# Minibinder variants against an oyster C-type lectin domain

Target, a C-type lectin domain-containing protein from Ostreidae: MVSGRKYCQNYLIKRQNRRVSNWEDAKFQCERKGMSLVKIDNMEEDAFLRSFLERENPGFNADGWFIGGKYSNGRWTWSDGSPMVYQNFPGSNRFNARAQEVTNYAFIMKRGYQWGYVSPFGTQRMGYICESTRC

Starting minibinder: RFTITYRISRAGFRPDRSPDERRAFLAFLRIAARAADAVAGEFEEVEVDASSPSAVRFLLRRDGRWLRVRLDPDRGPTLDEVVAEIRRLARR

Backbone model:
């Protein structure tokens, strides 16, 4: 029998049809709630989250959902600094972003639910996914 | 314009949960998520609280009032049943 306290960590998933200016704003919104942008460590976790994102919703007019991945200094890392070992970017090697000397931020794409990335210089309509790191 | 917030337990990733229990939990969460989408336009706020493995709760706000609907995953309600229950309670 496992204590409920050991597994009390939660996701918070925001589906919204309004603008979040950028990844830093999404990160701030999670942090205001005592949470972090989500870290997705494996295929099972990715598929689990997808089951809530994958729906026909004509009112949801966003490009996707920000997650906690950040590309800088030649690599993808999660918000906690750990390496992004599991990735779900489409077909091309996202490690081939050698021409991008600007930081990039990961998100789950509304179309296909694989991951995309965006630069910090645009504005996007995005939901976001937070995770709790404590109970 | 709407906002839906899901609070979902990570308990589904516990190593002691059988594959059948995990599938059942995911199936029920999908029903809850679809129900939330179906009613989202009828409320100012919708929250689906699946932080406990034994119950899923809807918290829905309309006209300054909160509606709370508690569902038992073990009863296996259909999407139509969940949506109908939410709407029935909202008419009160």
């Amino acid at each position: 029998m496992v204590s409920g306290r050991k597994y009390c960590q939660n996701y918070l998933i925001k589906r919204q049809n309004r603008r979040v200016s950028n990844w830093e704003d999404a990160k701030f919104q999670c942090e205001r709630k005592g949470m972090s942008l989500v870290k997705i460590d494996n295929m099972e976790e990715d598929a689990f989250l997808r089951s809530f994102l994958e729906r026909e919703n004509p009112g949801f007019n966003a490009d996707g959902w920000f997650i906690g991945g950040k590309y800088s200094n030649g690599r993808w890392t999660w918000s906690d600094g750990s390496p992004m070992v599991y990735q779900n970017f489409p077909g091309s090697n996202r490690f081939n972003a050698r021409a991008q000397e600007v930081t990039n931020y990961a998100f789950i794409m509304k179309r296909g639910y694989q991951w995309g990335y965006v630069s910090p210089f645009g504005t996007q309509r995005m939901g976001y996914i937070c995770e709790s790191t404590r109970c | 314009r709407f906002t839906i917030t899901y609070r979902i337990s990570r308990a589904g990733f516990r190593p002691d949960r059988s594959p059948d229990e995990r599938r059942a939990f995911l199936a029920f969460l999908r029903i809850a998520a679809r129900a939330a989408d179906a009613v989202a336009g009828e409320f100012e706020e919708v929250e689906v609280d699946a932080s406990s493995p034994s119950a899923v709760r809807f918290l829905l706000r309309r006209d300054g009032r909160w509606l709370r609907v508690r569902l038992d995953p073990d009863r296996g309600p259909t999407l139509d049943e969940v949506v109908a229950e939410i709407r029935r309670l909202a008419r009160r």

The site comprises a target strand (N10 to K14), a helical face bearing E44, E45, F48 and F52, and loops carrying Y7, R15 and R55. The binder pairs its first strand with the target strand and rests the following loop and first helix alongside.

All structures and binding outcomes here come from computation rather than measurement. Each variant is made from and compared with the template, the best design so far.

## 1. S9->E + R10->E

Q: Is S9->E + R10->E neutral for binding?

A: No, it is predicted to be very detrimental, so the template stays. Binder loop residue R10 forms salt bridges with target E45 and E131, while S9 only grazes the site. The variant has no reliable pose, plausibly because those glutamates repel the new ones.

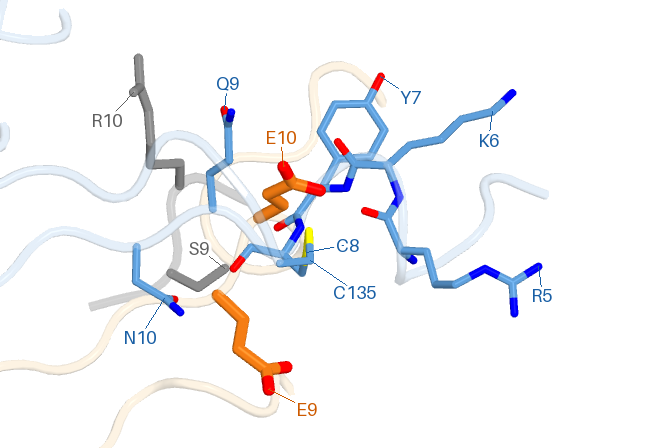
S9->E + R10->E laid onto the template's pose, with old side chains gray, new ones orange, and target residues including Y7, Q9 and N10 blue. Here and below, any dashes link polar atoms that lie close in one sampled model; the text goes by what most predictions agree on, which may be fewer bonds.

## 2. D16->I + R22->T + S51->M

Q: Verdict on D16->I + R22->T + S51->M?

A: Strongly detrimental in the prediction, and not kept. Binder D16 (loop) and R22 (helix) have no stable target contact, and loop residue S51 just brushes target N10. These contacts do not explain why the variant cannot be placed confidently.

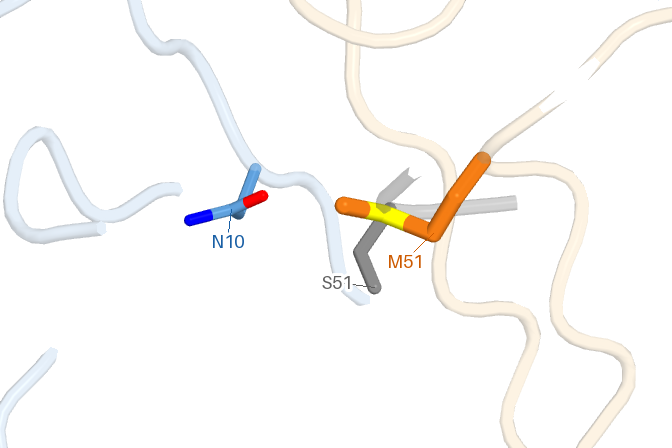
S51->M beside target N10.

## 3. F13->W + D37->E

Q: Claim: F13->W + D37->E binds better than the template. Agree or disagree?

A: Agree, it is predicted to bind better and becomes the template. In the binder loop, the larger W13 keeps the contact with target F48 and also reaches target E44. Helix position 37 loses its salt bridges to target R15 and R55, so the added packing may outweigh a cost there.

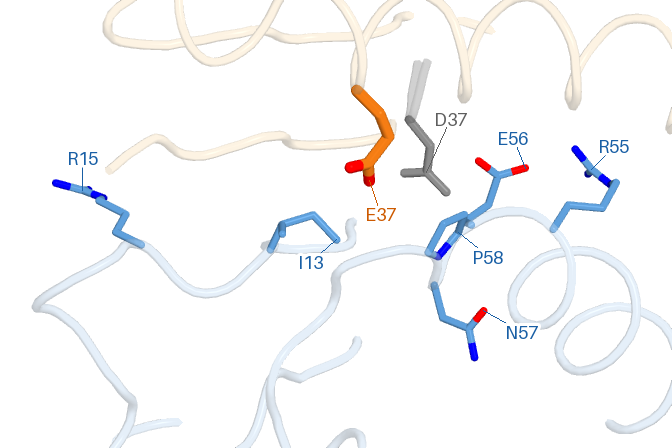
D37->E near target R15, R55 and E56.

## 4. T3->Y + R22->Y

Q: Any binding benefit from T3->Y + R22->Y?

A: None. The pair is a large predicted liability and is dropped. Binder strand residue T3 skims target R15, and in this template binder R22 forms a salt bridge with target E44. Losing that charge or adding bulky rings could explain the variant's uncertain pose.

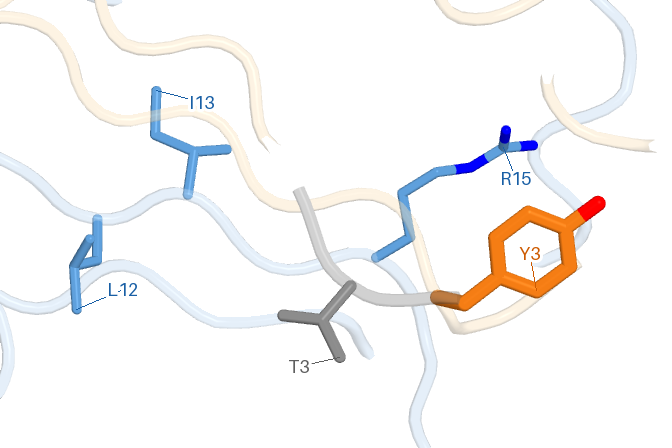
T3->Y near target L12, I13 and R15.

## 5. Y6->D + W13->F

Q: Could you tell me whether Y6->D + W13->F improves affinity?

A: No, predicted affinity drops, and the template stands. On the binder strand, D6 still touches target F52 and gains salt bridges to target R15 and R55, but sits near the like-charged target E56. Binder F13 loses contact with target E44. Repulsion or reduced packing may outweigh the new bridges.

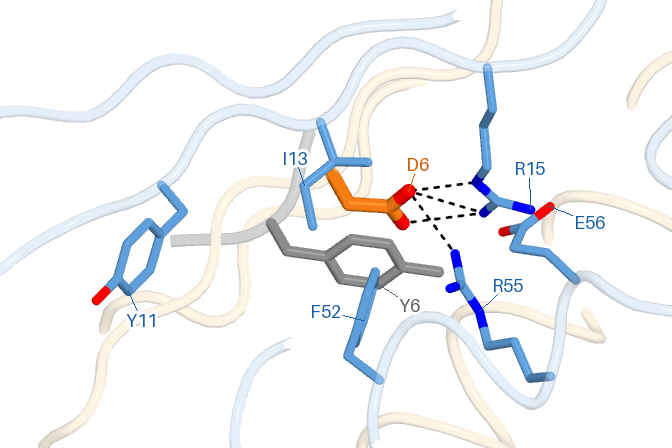
Y6->D among target R15, F52, R55 and E56.

## 6. I4->M + L26->H

Q: Is I4->M + L26->H a neutral change?

A: No, it is computed to be detrimental and is set aside. Binder strand residue M4 gains packing against target R15. In the helix, however, L26 lies against target F48 and S51, whereas H26 only grazes the serine. The more polar histidine probably covers this patch less well.

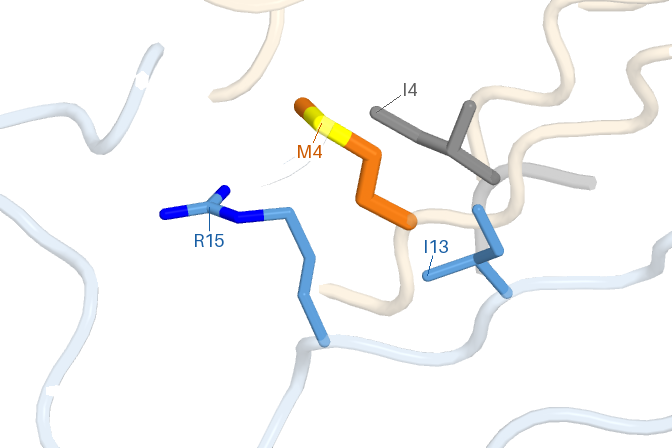
I4->M beside target I13 and R15.

## 7. I8->L + R30->E

Q: What is the verdict on I8->L + R30->E?

A: Very detrimental to modelled binding, so the template is unchanged. Binder strand residue I8 nestles against target Y11, F48 and F52, while L8 retains only the F52 packing. Helix residue E30 turns a like-charge encounter with target R55 into a salt bridge, which makes leucine's different branching the likelier cause.

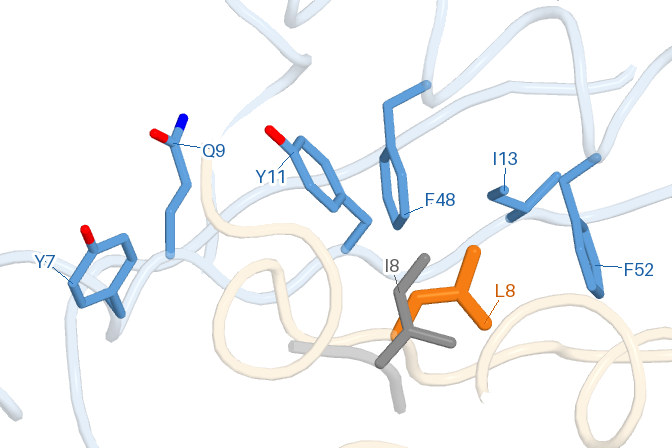
I8->L among target Y11, I13, F48 and F52.

## 8. T3->S + W13->L

Q: Claim: T3->S + W13->L makes a better binder. Agree or disagree?

A: Agree, computed binding improves, and both swaps carry forward. Binder S3 makes a hydrogen bond to target K14 that T3 lacks. L13 keeps contact with target F48 and trades target E44 for Y7. Aromatic neighbours suit leucine, though either swap could supply the gain.

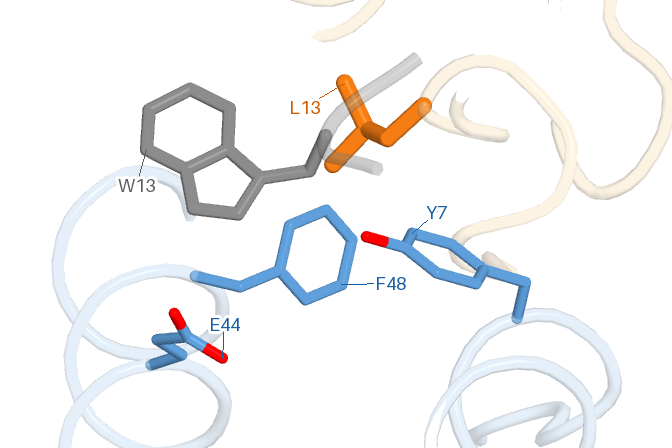
W13->L near target Y7, E44 and F48.

## 9. I8->M + P15->R

Q: Does I8->M + P15->R bring any binding benefit?

A: None. Predicted binding is far worse, and neither swap stays. Binder I8 sits against target Y11, I13, F48 and F52, and loop residue P15 rests on target Y7. No dependable pose emerges, perhaps because methionine fits poorly or the loop loses proline's rigidity.

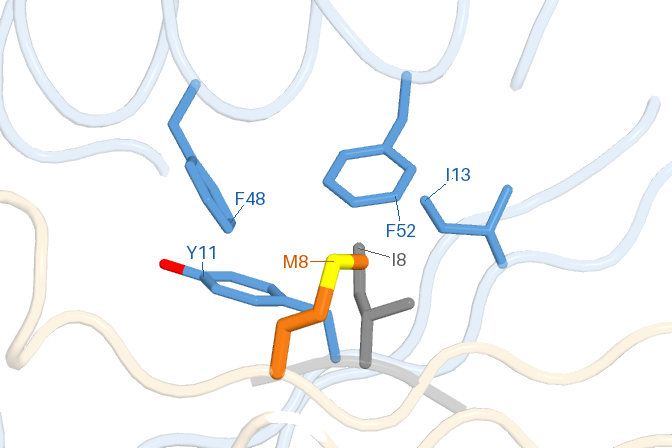
I8->M among target Y11, I13, F48 and F52.

## 10. I8->W + E37->T

Q: Would you say I8->W + E37->T improves affinity?

A: No, expected affinity falls sharply, and the template holds. The pose is uncertain, but tryptophan may be too large for the hydrophobic patch that binder I8 occupies. Threonine also lacks the charge that pairs binder E37 with target R15.

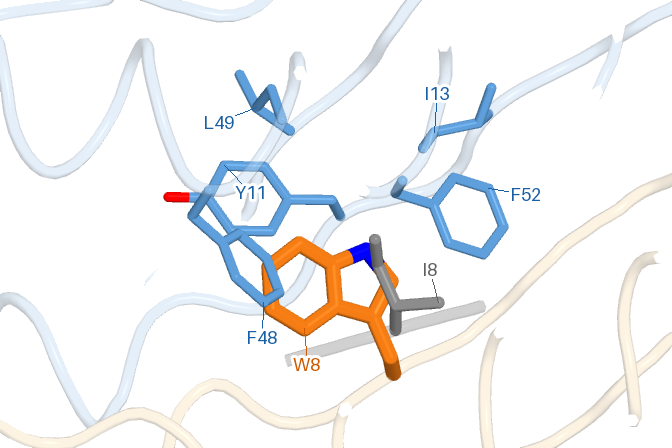
I8->W laid onto the template's pose, near target Y11, I13, F48 and F52.

## 11. Y6->I + I8->V

Q: Is Y6->I + I8->V neutral as far as binding goes?

A: No, it carries a large predicted penalty and is discarded. Both binder strand positions keep their backbone hydrogen bonds, but both lose packing on target I13, and position 6 also leaves target E56. Strand pairing apparently needs support from side chains large enough to cover this surface.

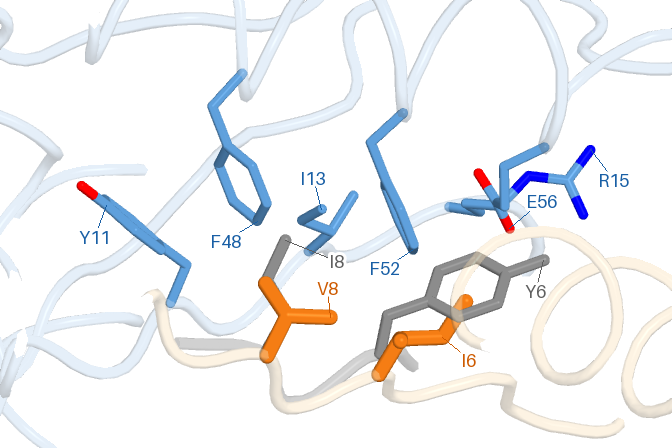
Y6->I + I8->V near target Y11, I13, F48 and F52.

## 12. I4->Y + L13->W

Q: Your verdict on I4->Y + L13->W?

A: Highly detrimental as modelled, so the template remains. Binder I4 makes a backbone hydrogen bond with target R15, and L13 touches target Y7 and F48. The variant finds no convincing pose. Since an earlier template accommodates W13, suspicion leans toward the bulky Y4.

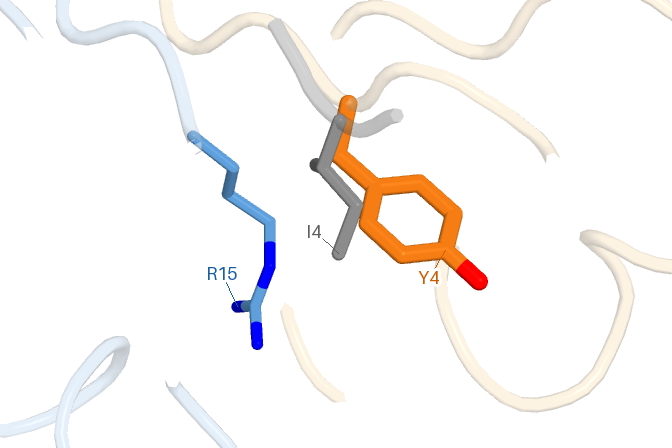
I4->Y beside target R15.

## 13. S9->A + R14->Y + E37->L

Q: Claim: S9->A + R14->Y + E37->L outbinds the template. Agree or disagree?

A: Disagree; it is predicted to bind far worse and is not kept. Binder S9 contacts target N10, loop residue R14 leans on target Y7, and E37 pairs with target R15. Leucine in that charged setting may hurt, but without a trustworthy pose the cause stays open.

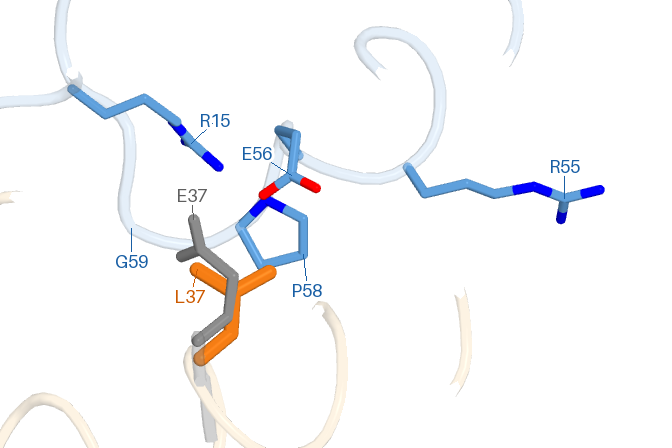
E37->L laid onto the template's pose, near target R15, R55 and E56.

## 14. L13->R + S51->Q

Q: Any gain in binding from L13->R + S51->Q?

A: None, it is a predicted liability and is left behind. Binder R13 gives up leucine's contacts with target Y7 and F48, while position 51 still only brushes target N10. Lost hydrophobic packing in the loop is the likely cost.

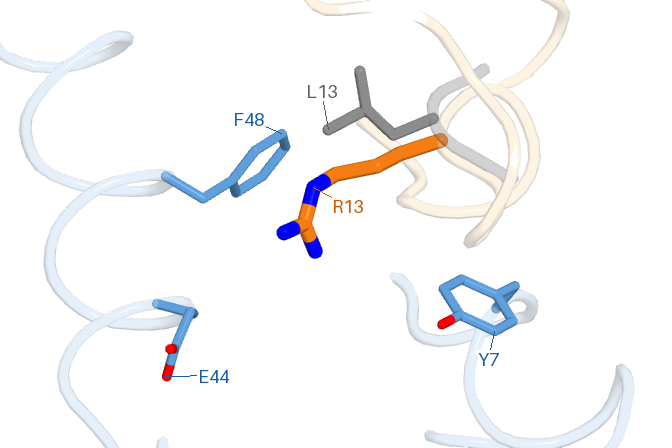
L13->R near target Y7, E44 and F48.

## 15. R7->E + R10->H

Q: Could you say whether R7->E + R10->H raises affinity?

A: No, computed affinity drops steeply, and the template stays. Binder strand residue R7 hardly meets the target, whereas R10 lies along target Y7, Y11 and F48. The new pose is unresolved; histidine's shorter reach or the loss of positive charge may be responsible.

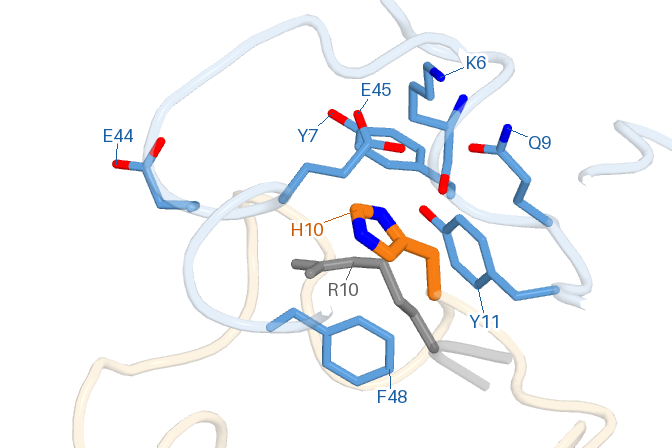
R10->H near target Y7, Y11, E45 and F48.

## 16. F2->K + F25->Y + E37->D

Q: Is F2->K + F25->Y + E37->D neutral for binding?

A: No, it is predicted to be beneficial and becomes the template. Binder E37 bridges to target R15 but sits near acidic target E56. The shorter D37 bridges to both target R15 and R55 and touches target P58. Binder K2 and Y25 make little or no contact, so aspartate is a plausible but unproven cause.

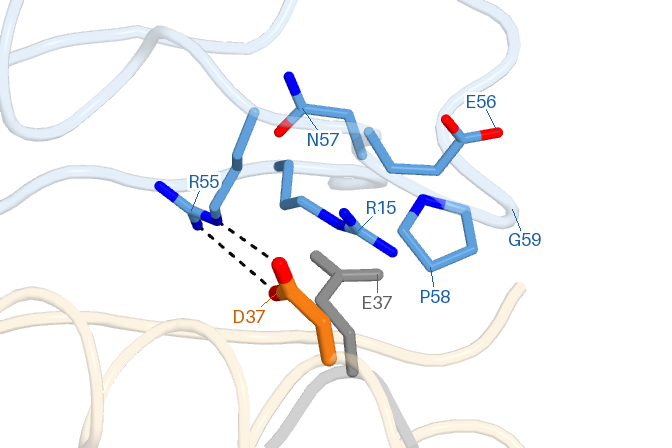
E37->D among target R15, R55, E56 and P58.

## 17. S3->T + L13->W

Q: Verdict on S3->T + L13->W?

A: Detrimental in the prediction, and not adopted. Binder T3 touches target K14 without serine's hydrogen bond. W13 meets target F48 as leucine does, but binder L26 loses its contact with that ring. Either loss could contribute.

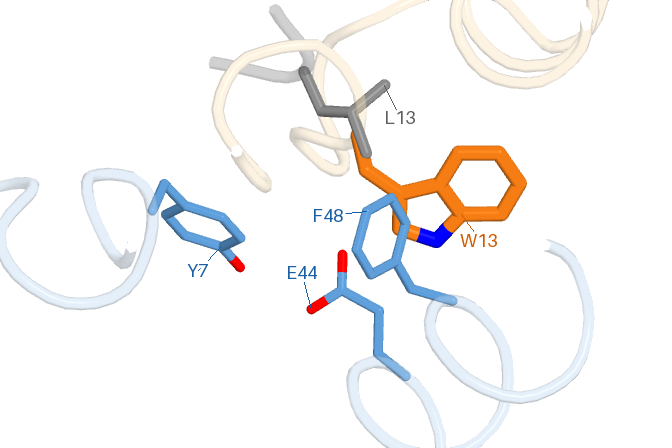
L13->W near target Y7, E44 and F48.

## 18. R1->P + I4->V

Q: Claim: R1->P + I4->V binds better than the template. Agree or disagree?

A: Agree, predicted binding improves, and both swaps are kept. Binder V4 preserves the backbone hydrogen bond and packing with target R15. At the binder's tip, R1 lies against target R18, while P1 only grazes target R15. Removing a positive charge near arginines may help, though the contacts do not settle this.

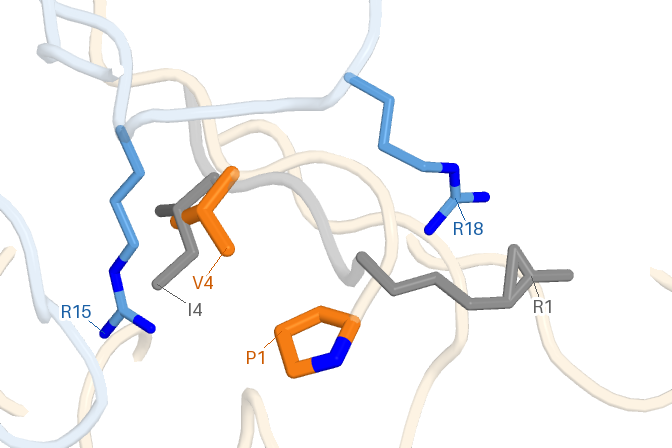
R1->P + I4->V near target R15 and R18.

## What this target wants from a binder

The best design overall is variant 18: PKSVTYRISRAGLRPDRSPDERRAYLAFLRIAARAADAVAGEFEEVEVDASSPSAVRFLLRRDGRWLRVRLDPDRGPTLDEVVAEIRRLARR

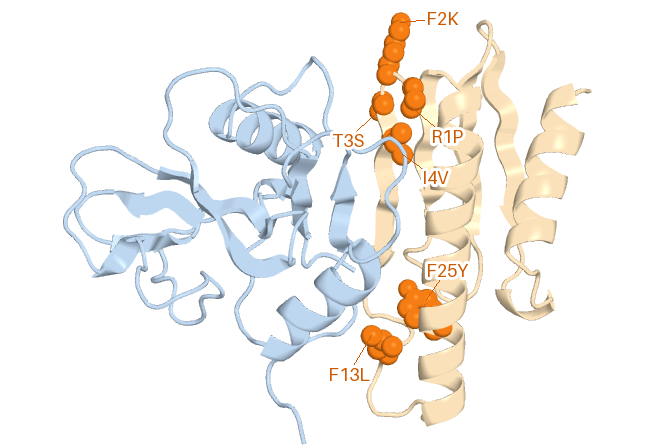
The final complex, with the target pale blue, the binder pale orange and side chains that differ from the start as orange spheres.

This design carries R1->P + F2->K + T3->S + I4->V + F13->L + F25->Y. It ranks far above the start and has a confidently predicted interface. Because swaps come in groups, individual preferences are inferences.

The predictions favor a binder strand whose positions 4, 6 and 8 pair with the backbone of target R15, I13 and Y11. Binder Y6 and I8 cover the hydrophobic surface around target I13 and F52, while leucines at 13, 26 and 29 surround target F48.

Around this core, they favor serine at 3 to hydrogen-bond with target K14, arginine at 10 near target Y7 and E45, and an acid at 37, probably best as aspartate, facing target R15 and R55.

They disfavor variants that replace binder Y6, I8 or R10, put tyrosine at 3 or 4, make 13 or 26 charged or polar, or remove the acid at 37. New salt bridges do not appear to repay lost hydrophobic packing.